# Side-chain edits at an antibody–FeoA interface

The target was a FeoA family protein from Planctomycetaceae: MNASLNDLRPGESAVITEIEGTDAISVRLMELGLFEGETIAMRGAAPLGDPREFLIGGTRVSLRRNESARVQIRRDA

The starting antibody Fv, with heavy (HC) and light (LC) chains each numbered sequentially, was: VH: QVQLQESGPGLVKPSETLSLTCAVSGHSISSRYYWGWIRQPPGRGLEWIGSINHSGSTYTNPSLKSRATISVDTSKNQFSLKLNSVTAADTAVYYCARDKRSLRKIDYWGQGTLVTVSS VL: DIQLTQSPSFLSASVGDRVTIICRASQGSSLLSAWYQQKPGKAPKLLIYAVSRLHSGVPSRFSGSGSGTEFTLTISSLQPEDFATYYCQQFYNDLFTFGQGTKVEIK

The two are predicted to dock like this:
Amino acid sequence: MNASLNDLRPGESAVITEIEGTDAISVRLMELGLFEGETIAMRGAAPLGDPREFLIGGTRVSLRRNESARVQIRRDA
Amino acid sequence: QVQLQESGPGLVKPSETLSLTCAVSGHSISSRYYWGWIRQPPGRGLEWIGSINHSGSTYTNPSLKSRATISVDTSKNQFSLKLNSVTAADTAVYYCARDKRSLRKIDYWGQGTLVTVSS
Amino acid sequence: DIQLTQSPSFLSASVGDRVTIICRASQGSSLLSAWYQQKPGKAPKLLIYAVSRLHSGVPSRFSGSGSGTEFTLTISSLQPEDFATYYCQQFYNDLFTFGQGTKVEIK
């Protein structure tokens, strides 16, 4: 099942399988520590629903939907 | 295991077309990878030529774009390079490789094939 | 287009030495960088990508770091199998660019 990070609900975790694109957004994602093979967890969203907070490698990161849409995941079954 | 194997003529005359094929095994040519060509003149460094995905979308080194054509045949799990109007400067070991550009790396390489441009 | 300059182009070292190779890019970010090892007659082998991430199977004596447009490869204790040529690589505007190489030879 191909899913993006936007599909992850609060309390769920997934493994990153790919980061799409070769532009500034993809560079920013790598700067925040998002790479293939890393486990990422959804924590919640800001009061307006965006940005959303995730946990990766013990670090909290905030991503907007256009950024997290670039992150392909494989959910834990 | 992903394996890549170059094939093609080892000798090409000046002004003719260099033509190489890379057979991919252990992995399907897929939408999330590009497949690339890199060359290395004897005793010199590496030069990326270009890369292609399964749909035919390509990136090509601007220095070679007017002469280089990369193609893919998904039914044979192969991709190819044609380099037109070659000169002695095109003498090199040619590698095919897997281009994981989402991570900015080239992670699997063929063993290389020497192509000599000589009369 | 970017330009990559590796230094040194050549170094002579003994087994057990600490070796550092530097690569400077004219543009781009060190996070877009990788390092390759090439032994005579063989294809290059990926060592490090995304400035500091070890490729699978690469010994931990290899490490990478970088800041701005400069990035380094370090071998903490040189082993006999590490005598090779090392290439840095940058990715910028969808193009791969390689440094000119650093040949590491036994002293």

All structures and binding outcomes here came from computational prediction rather than measurement.

## The light-chain loops and CDR-H1

The first variant was LC Arg53→Lys/Asp94→Phe. Arg53, in CDR-L2, lay against target Phe35 and formed a salt bridge with Glu38, while Asp94, in CDR-L3, hydrogen-bonded to target Thr22. The complex was predicted to form less readily than with the starting design, and no reliable pose emerged. Lysine keeps the charge, but phenylalanine cannot replace aspartate's hydrogen bond; either edit could have been responsible.

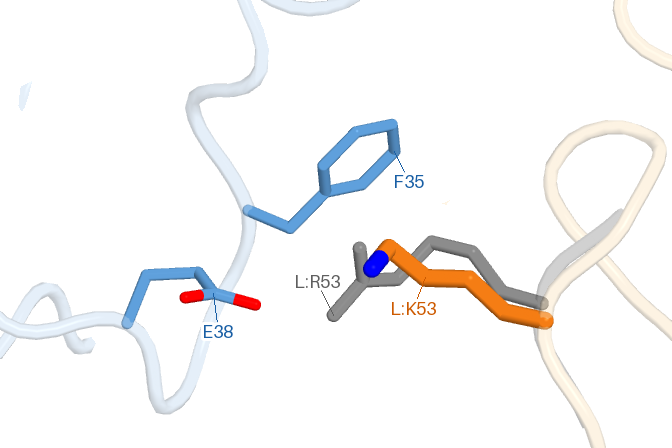
LC Arg53→Lys is overlaid on the earlier pose near target Phe35 and Glu38, with the old side chain gray, the new one orange and target residues blue. These views use one predicted model apiece and draw its polar contacts as dashes; the text follows the consensus of the predictions, so the two can differ.

LC Leu32→Tyr changed a CDR-L1 residue that rested on Val27 of the target helix. This variant was expected to bind worse. Its placement was uncertain, but tyrosine may have been too bulky for a spot that suited leucine.

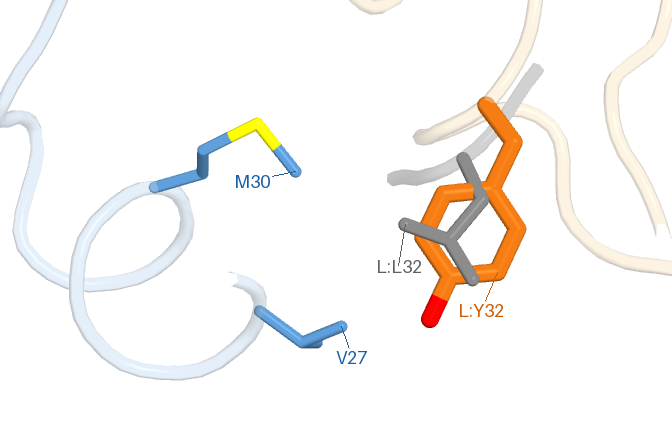
LC Leu32→Tyr is shown with target Val27 and Met30.

HC Arg32→Phe replaced a CDR-H1 side chain that leaned on target Glu18. Predicted binding was about as strong as for the best design so far. The ring touched target Glu18, Glu20 and Gln72, and HC Lys100 gained a salt bridge to Glu18. Wider contact brought no clear benefit, perhaps because this polar surface offers little to an aromatic ring, and the edit was not kept.

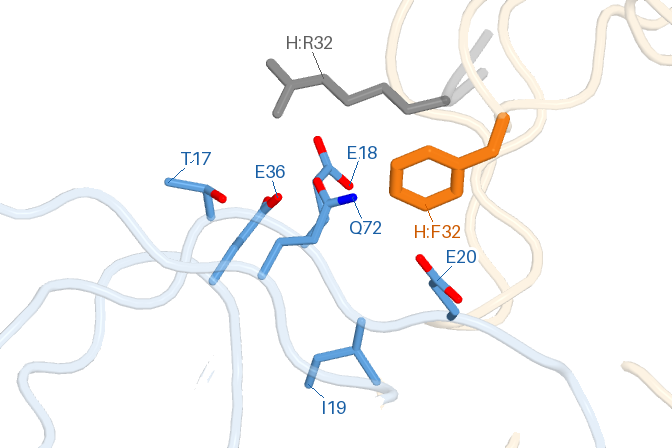
HC Arg32→Phe is shown near target Glu18, Glu20 and Gln72.

HC Arg32→Leu/LC Asp94→Gly altered the residues touching target Glu18 and Thr22, respectively. The modelled complex formed less readily and had no well-defined arrangement. Since HC position 32 had tolerated phenylalanine, losing the Asp94 hydrogen bond was a plausible cause, though neither edit was tried alone.

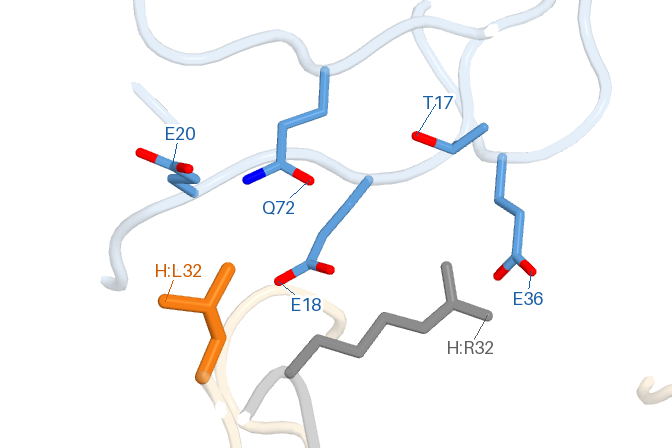
HC Arg32→Leu is shown near target Glu18, Glu20 and Gln72.

## CDR-H3 and the surrounding light chain

In HC Arg104→Tyr/LC Ala50→Pro, the original CDR-H3 arginine packed against target Thr22 and hydrogen-bonded to Ser26 and the Gly21 backbone. The CDR-L2 alanine touched target Phe35. The variant was predicted to bind worse, and could not be placed with confidence. Tyrosine lacks arginine's array of hydrogen-bond donors, and proline may have distorted its loop.

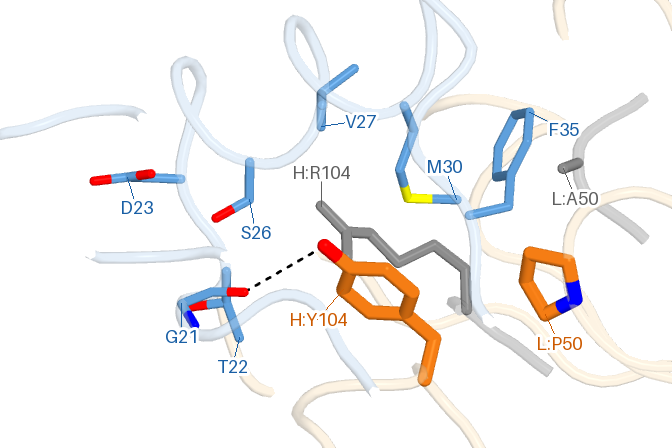
HC Arg104→Tyr/LC Ala50→Pro is shown with target Gly21, Thr22, Ser26 and Phe35.

LC Leu31→Lys/Arg53→Val changed a leucine that contacted target Glu31 and the arginine that met target Phe35 and Glu38. Computed binding was weaker than for the best design so far, with no dependable pose. Lysine might have paired with Glu31, but any such gain apparently failed to offset other costs, including valine's inability to form a salt bridge.

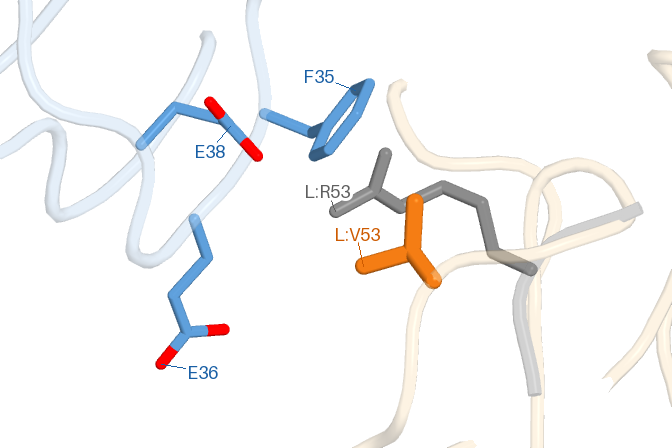
LC Arg53→Val is shown with target Phe35, Glu36 and Glu38.

LC Tyr92→Trp enlarged a CDR-L3 residue that had no consistent contact with the target. The complex was predicted to form about as readily as before, although its geometry was uncertain. The position probably lay too far away to matter much, and tyrosine stayed.

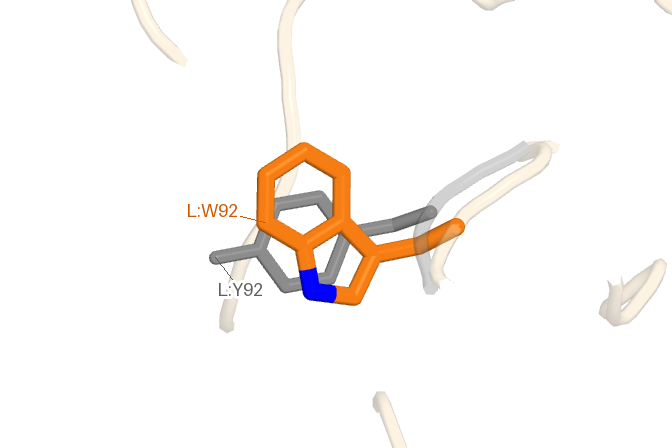
LC Tyr92→Trp is shown, with no target residue close enough to draw.

HC Arg104→Ala/LC Arg53→Ile replaced both the arginine at target Gly21, Thr22 and Ser26 and the one at target Phe35 and Glu38. This design was expected to bind worse. No convincing pose was found, but neither replacement could reproduce arginine's polar interactions, so both sites may have suffered.

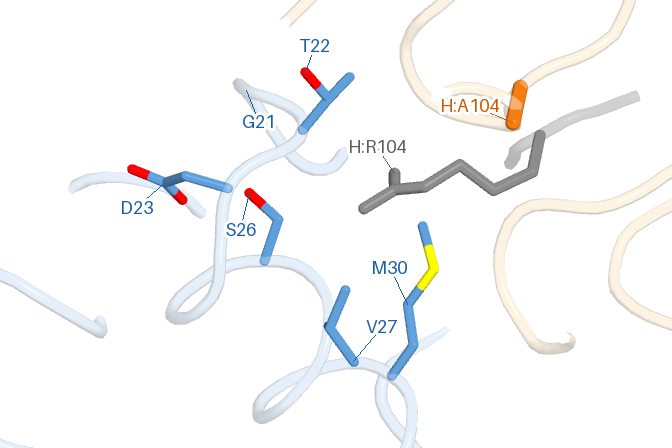
HC Arg104→Ala is shown with target Gly21, Thr22 and Ser26.

HC Leu103→Met changed a CDR-H3 residue that only grazed target Met30, Phe35 and Glu36. The variant was predicted to bind more strongly and became the best design so far. Methionine packed against all of these and also reached target Ile19. Its longer, flexible side chain probably filled this largely hydrophobic patch better than branched leucine had.

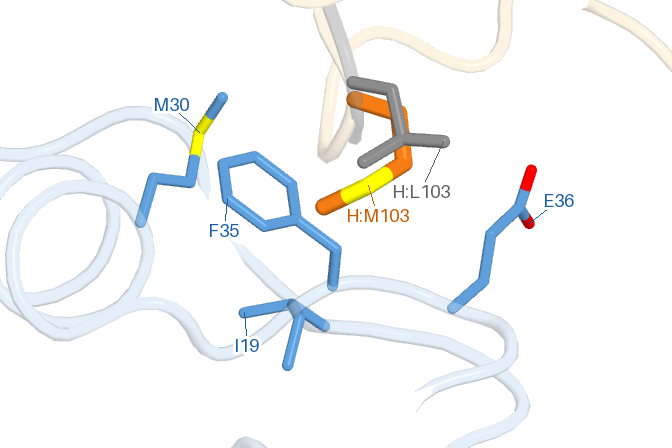
HC Leu103→Met is shown with target Ile19, Met30, Phe35 and Glu36.

With Met103 in place, HC Arg104→Leu was tried. The arginine now lay against target Thr22 and Met30 and hydrogen-bonded to Ser26. The modelled complex formed far less readily, and its pose was unresolved. This lone edit showed that the arginine mattered, presumably for its reach and polar tip.

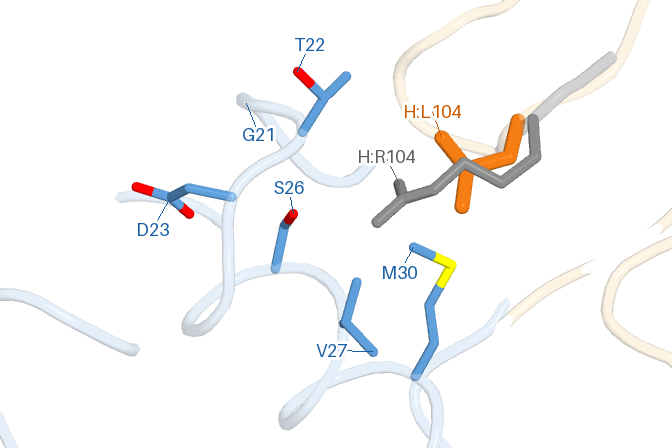
HC Arg104→Leu is shown with target Thr22, Ser26 and Met30.

## Around the target's Glu18 strand and the following loop

HC Tyr33→Val/Arg101→Thr shortened a CDR-H1 residue that hydrogen-bonded to target Glu18 and a CDR-H3 residue that touched target Thr22. Binding was predicted to be much worse, and no trustworthy structure resulted. Valine has no hydroxyl to offer Glu18, and threonine may have fallen short of Thr22, but their effects could not be separated.

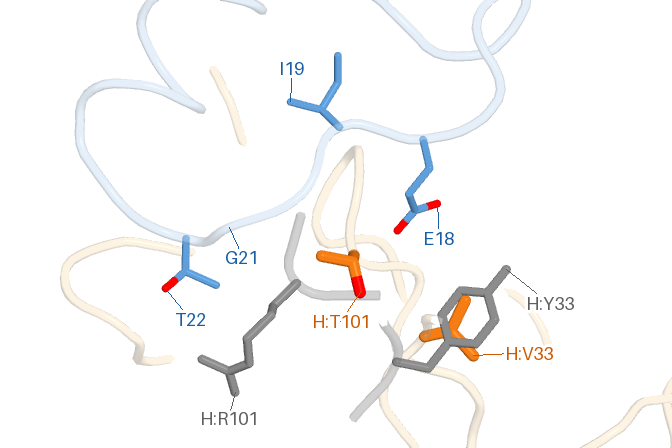
HC Tyr33→Val/Arg101→Thr is shown with target Glu18 and Thr22.

HC Tyr33→Arg/Lys105→Arg replaced that same tyrosine and a CDR-H3 lysine that formed a salt bridge with target Glu36. Computed binding was weaker than for the best design so far. Yet Arg33 formed a salt bridge with Glu18, Arg105 kept the one with Glu36, and HC Arg104 regained its bond to the target Gly21 backbone. LC Leu32 lost contact with target Met30, but the contacts did not clearly explain the result.

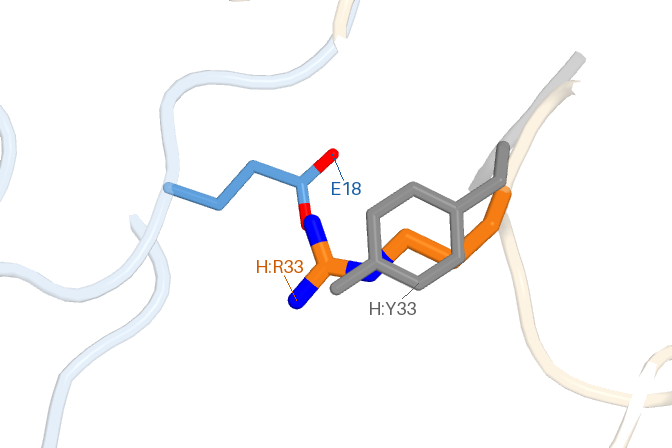
HC Tyr33→Arg is shown with target Glu18.

In HC Ser102→Asn/LC Ser30→Leu, the CDR-H3 serine had hydrogen-bonded to the target Ile19 backbone and touched Glu20, while the CDR-L1 serine had no lasting contact. The complex was predicted to form more readily, and both edits were carried forward. Asn102 packed against target Glu18 and Glu20 and hydrogen-bonded to Glu18 and the Gly21 backbone. Leu30 met Ala24 and Val27 on the target helix. HC Arg104 also bonded to Gly21, while HC Arg101 left Thr22. An amide on a polar surface and leucine on a nonpolar one were both plausible contributors.

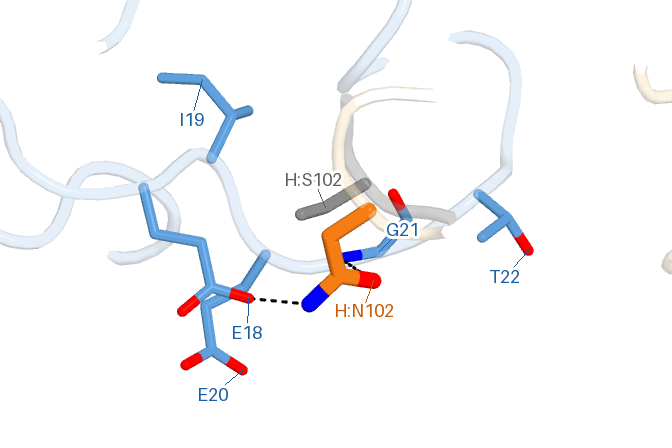
HC Ser102→Asn is shown with target Glu18, Glu20 and Gly21.

## CDR-H3 against the target's Met30

HC Ser30→Arg/Met103→Trp changed a CDR-H1 serine with no steady target contact and the methionine lying on target Ile19, Met30 and Phe35. The variant was expected to bind far better and became the best design so far. Trp103 spread across target Ile16, Glu18, Ile19, Met30, Phe35 and Glu36 and hydrogen-bonded to Glu18. HC Arg32 picked up contact with Glu18, while HC Asn102 let go of Glu20 and Gly21. Arg30 made no steady contact, so the broad indole ring, with its NH donor, was the likelier cause, though it was not tested alone.

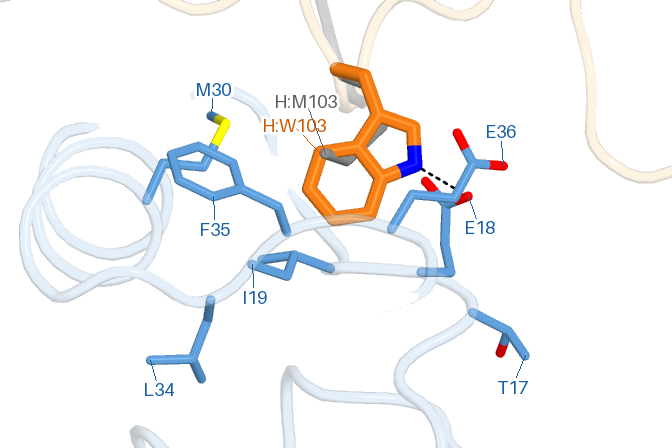
HC Met103→Trp is shown with target Glu18, Ile19, Met30, Phe35 and Glu36.

HC Trp103→Met/LC Tyr49→His exchanged that tryptophan and a framework tyrosine that brushed target Phe35 and Glu36. Predicted binding was far weaker than for the best design so far. Met103 touched only target Glu18, Ile19 and Met30, and His49 just grazed Glu36, while HC Asn102 recovered its contacts with Glu20 and Gly21. This fitted a major role for tryptophan, although the histidine may have added to the loss.

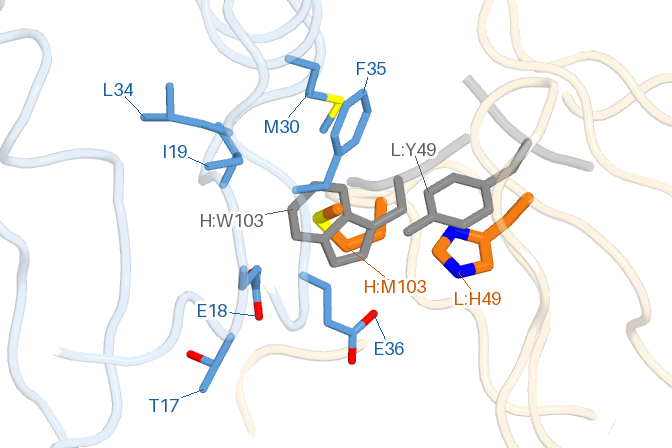
HC Trp103→Met/LC Tyr49→His is shown with target Glu18, Ile19, Met30, Phe35 and Glu36.

HC Arg104→Phe replaced the arginine, which now packed against target Thr22 and Met30 and hydrogen-bonded to Ser26 and the backbone of Gly21 and Thr22. The complex was predicted to form far less readily. Phenylalanine kept the packing but none of the hydrogen bonds. LC Leu30 and Leu32 lost contact with target Val27, and Leu30 also left Ala24. New contacts from HC Trp103 to the target Thr17 backbone and from LC Leu31 to target Met30 and Glu31 did not compensate. Arginine's hydrogen bonds probably helped hold the wider interface in register.

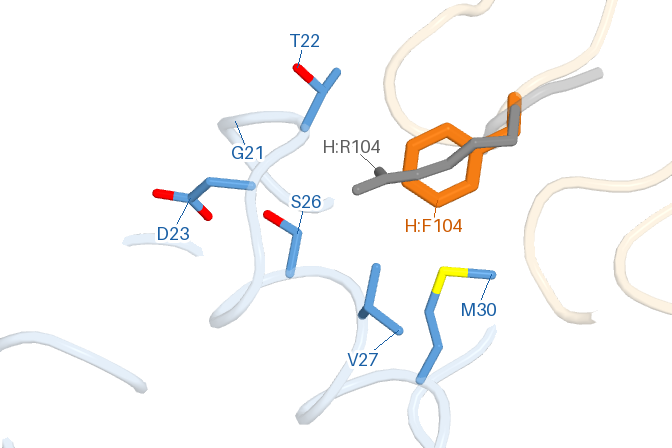
HC Arg104→Phe is shown with target Gly21, Thr22, Ser26 and Met30.

## The interface as a whole

The best design overall carried HC Ser30→Arg/Ser102→Asn/Leu103→Trp and LC Ser30→Leu. It had a confidently modelled interface and was predicted to bind far better than the start.

Its sequence was: VH: QVQLQESGPGLVKPSETLSLTCAVSGHSIRSRYYWGWIRQPPGRGLEWIGSINHSGSTYTNPSLKSRATISVDTSKNQFSLKLNSVTAADTAVYYCARDKRNWRKIDYWGQGTLVTVSS VL: DIQLTQSPSFLSASVGDRVTIICRASQGSLLLSAWYQQKPGKAPKLLIYAVSRLHSGVPSRFSGSGSGTEFTLTISSLQPEDFATYYCQQFYNDLFTFGQGTKVEIK

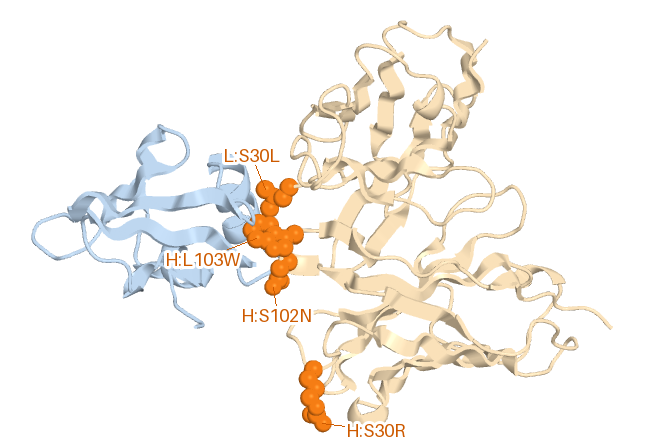
The final complex is shown with the target pale blue, the binder pale orange and side chains that differ from the start as orange spheres.

The predictions favored an interface centered on CDR-H3. HC position 103 did best with tryptophan, covering target Ile19, Met30 and Phe35 while bonding to Glu18. HC position 104 called for arginine, donating hydrogen bonds to target Gly21, Thr22 and Ser26. Around them, the best design placed HC Asn102 at target Glu18, HC Lys100 and Lys105 at target Glu36, and LC Leu30 and Leu32 on the target helix.

The predictions also favored keeping HC Tyr33, LC Arg53 and LC Asp94, though these were changed only in pairs. They argued against hydrophobic replacements for HC Arg104, against tyrosine at LC position 32, and against assuming that extra contacts or salt bridges would strengthen binding.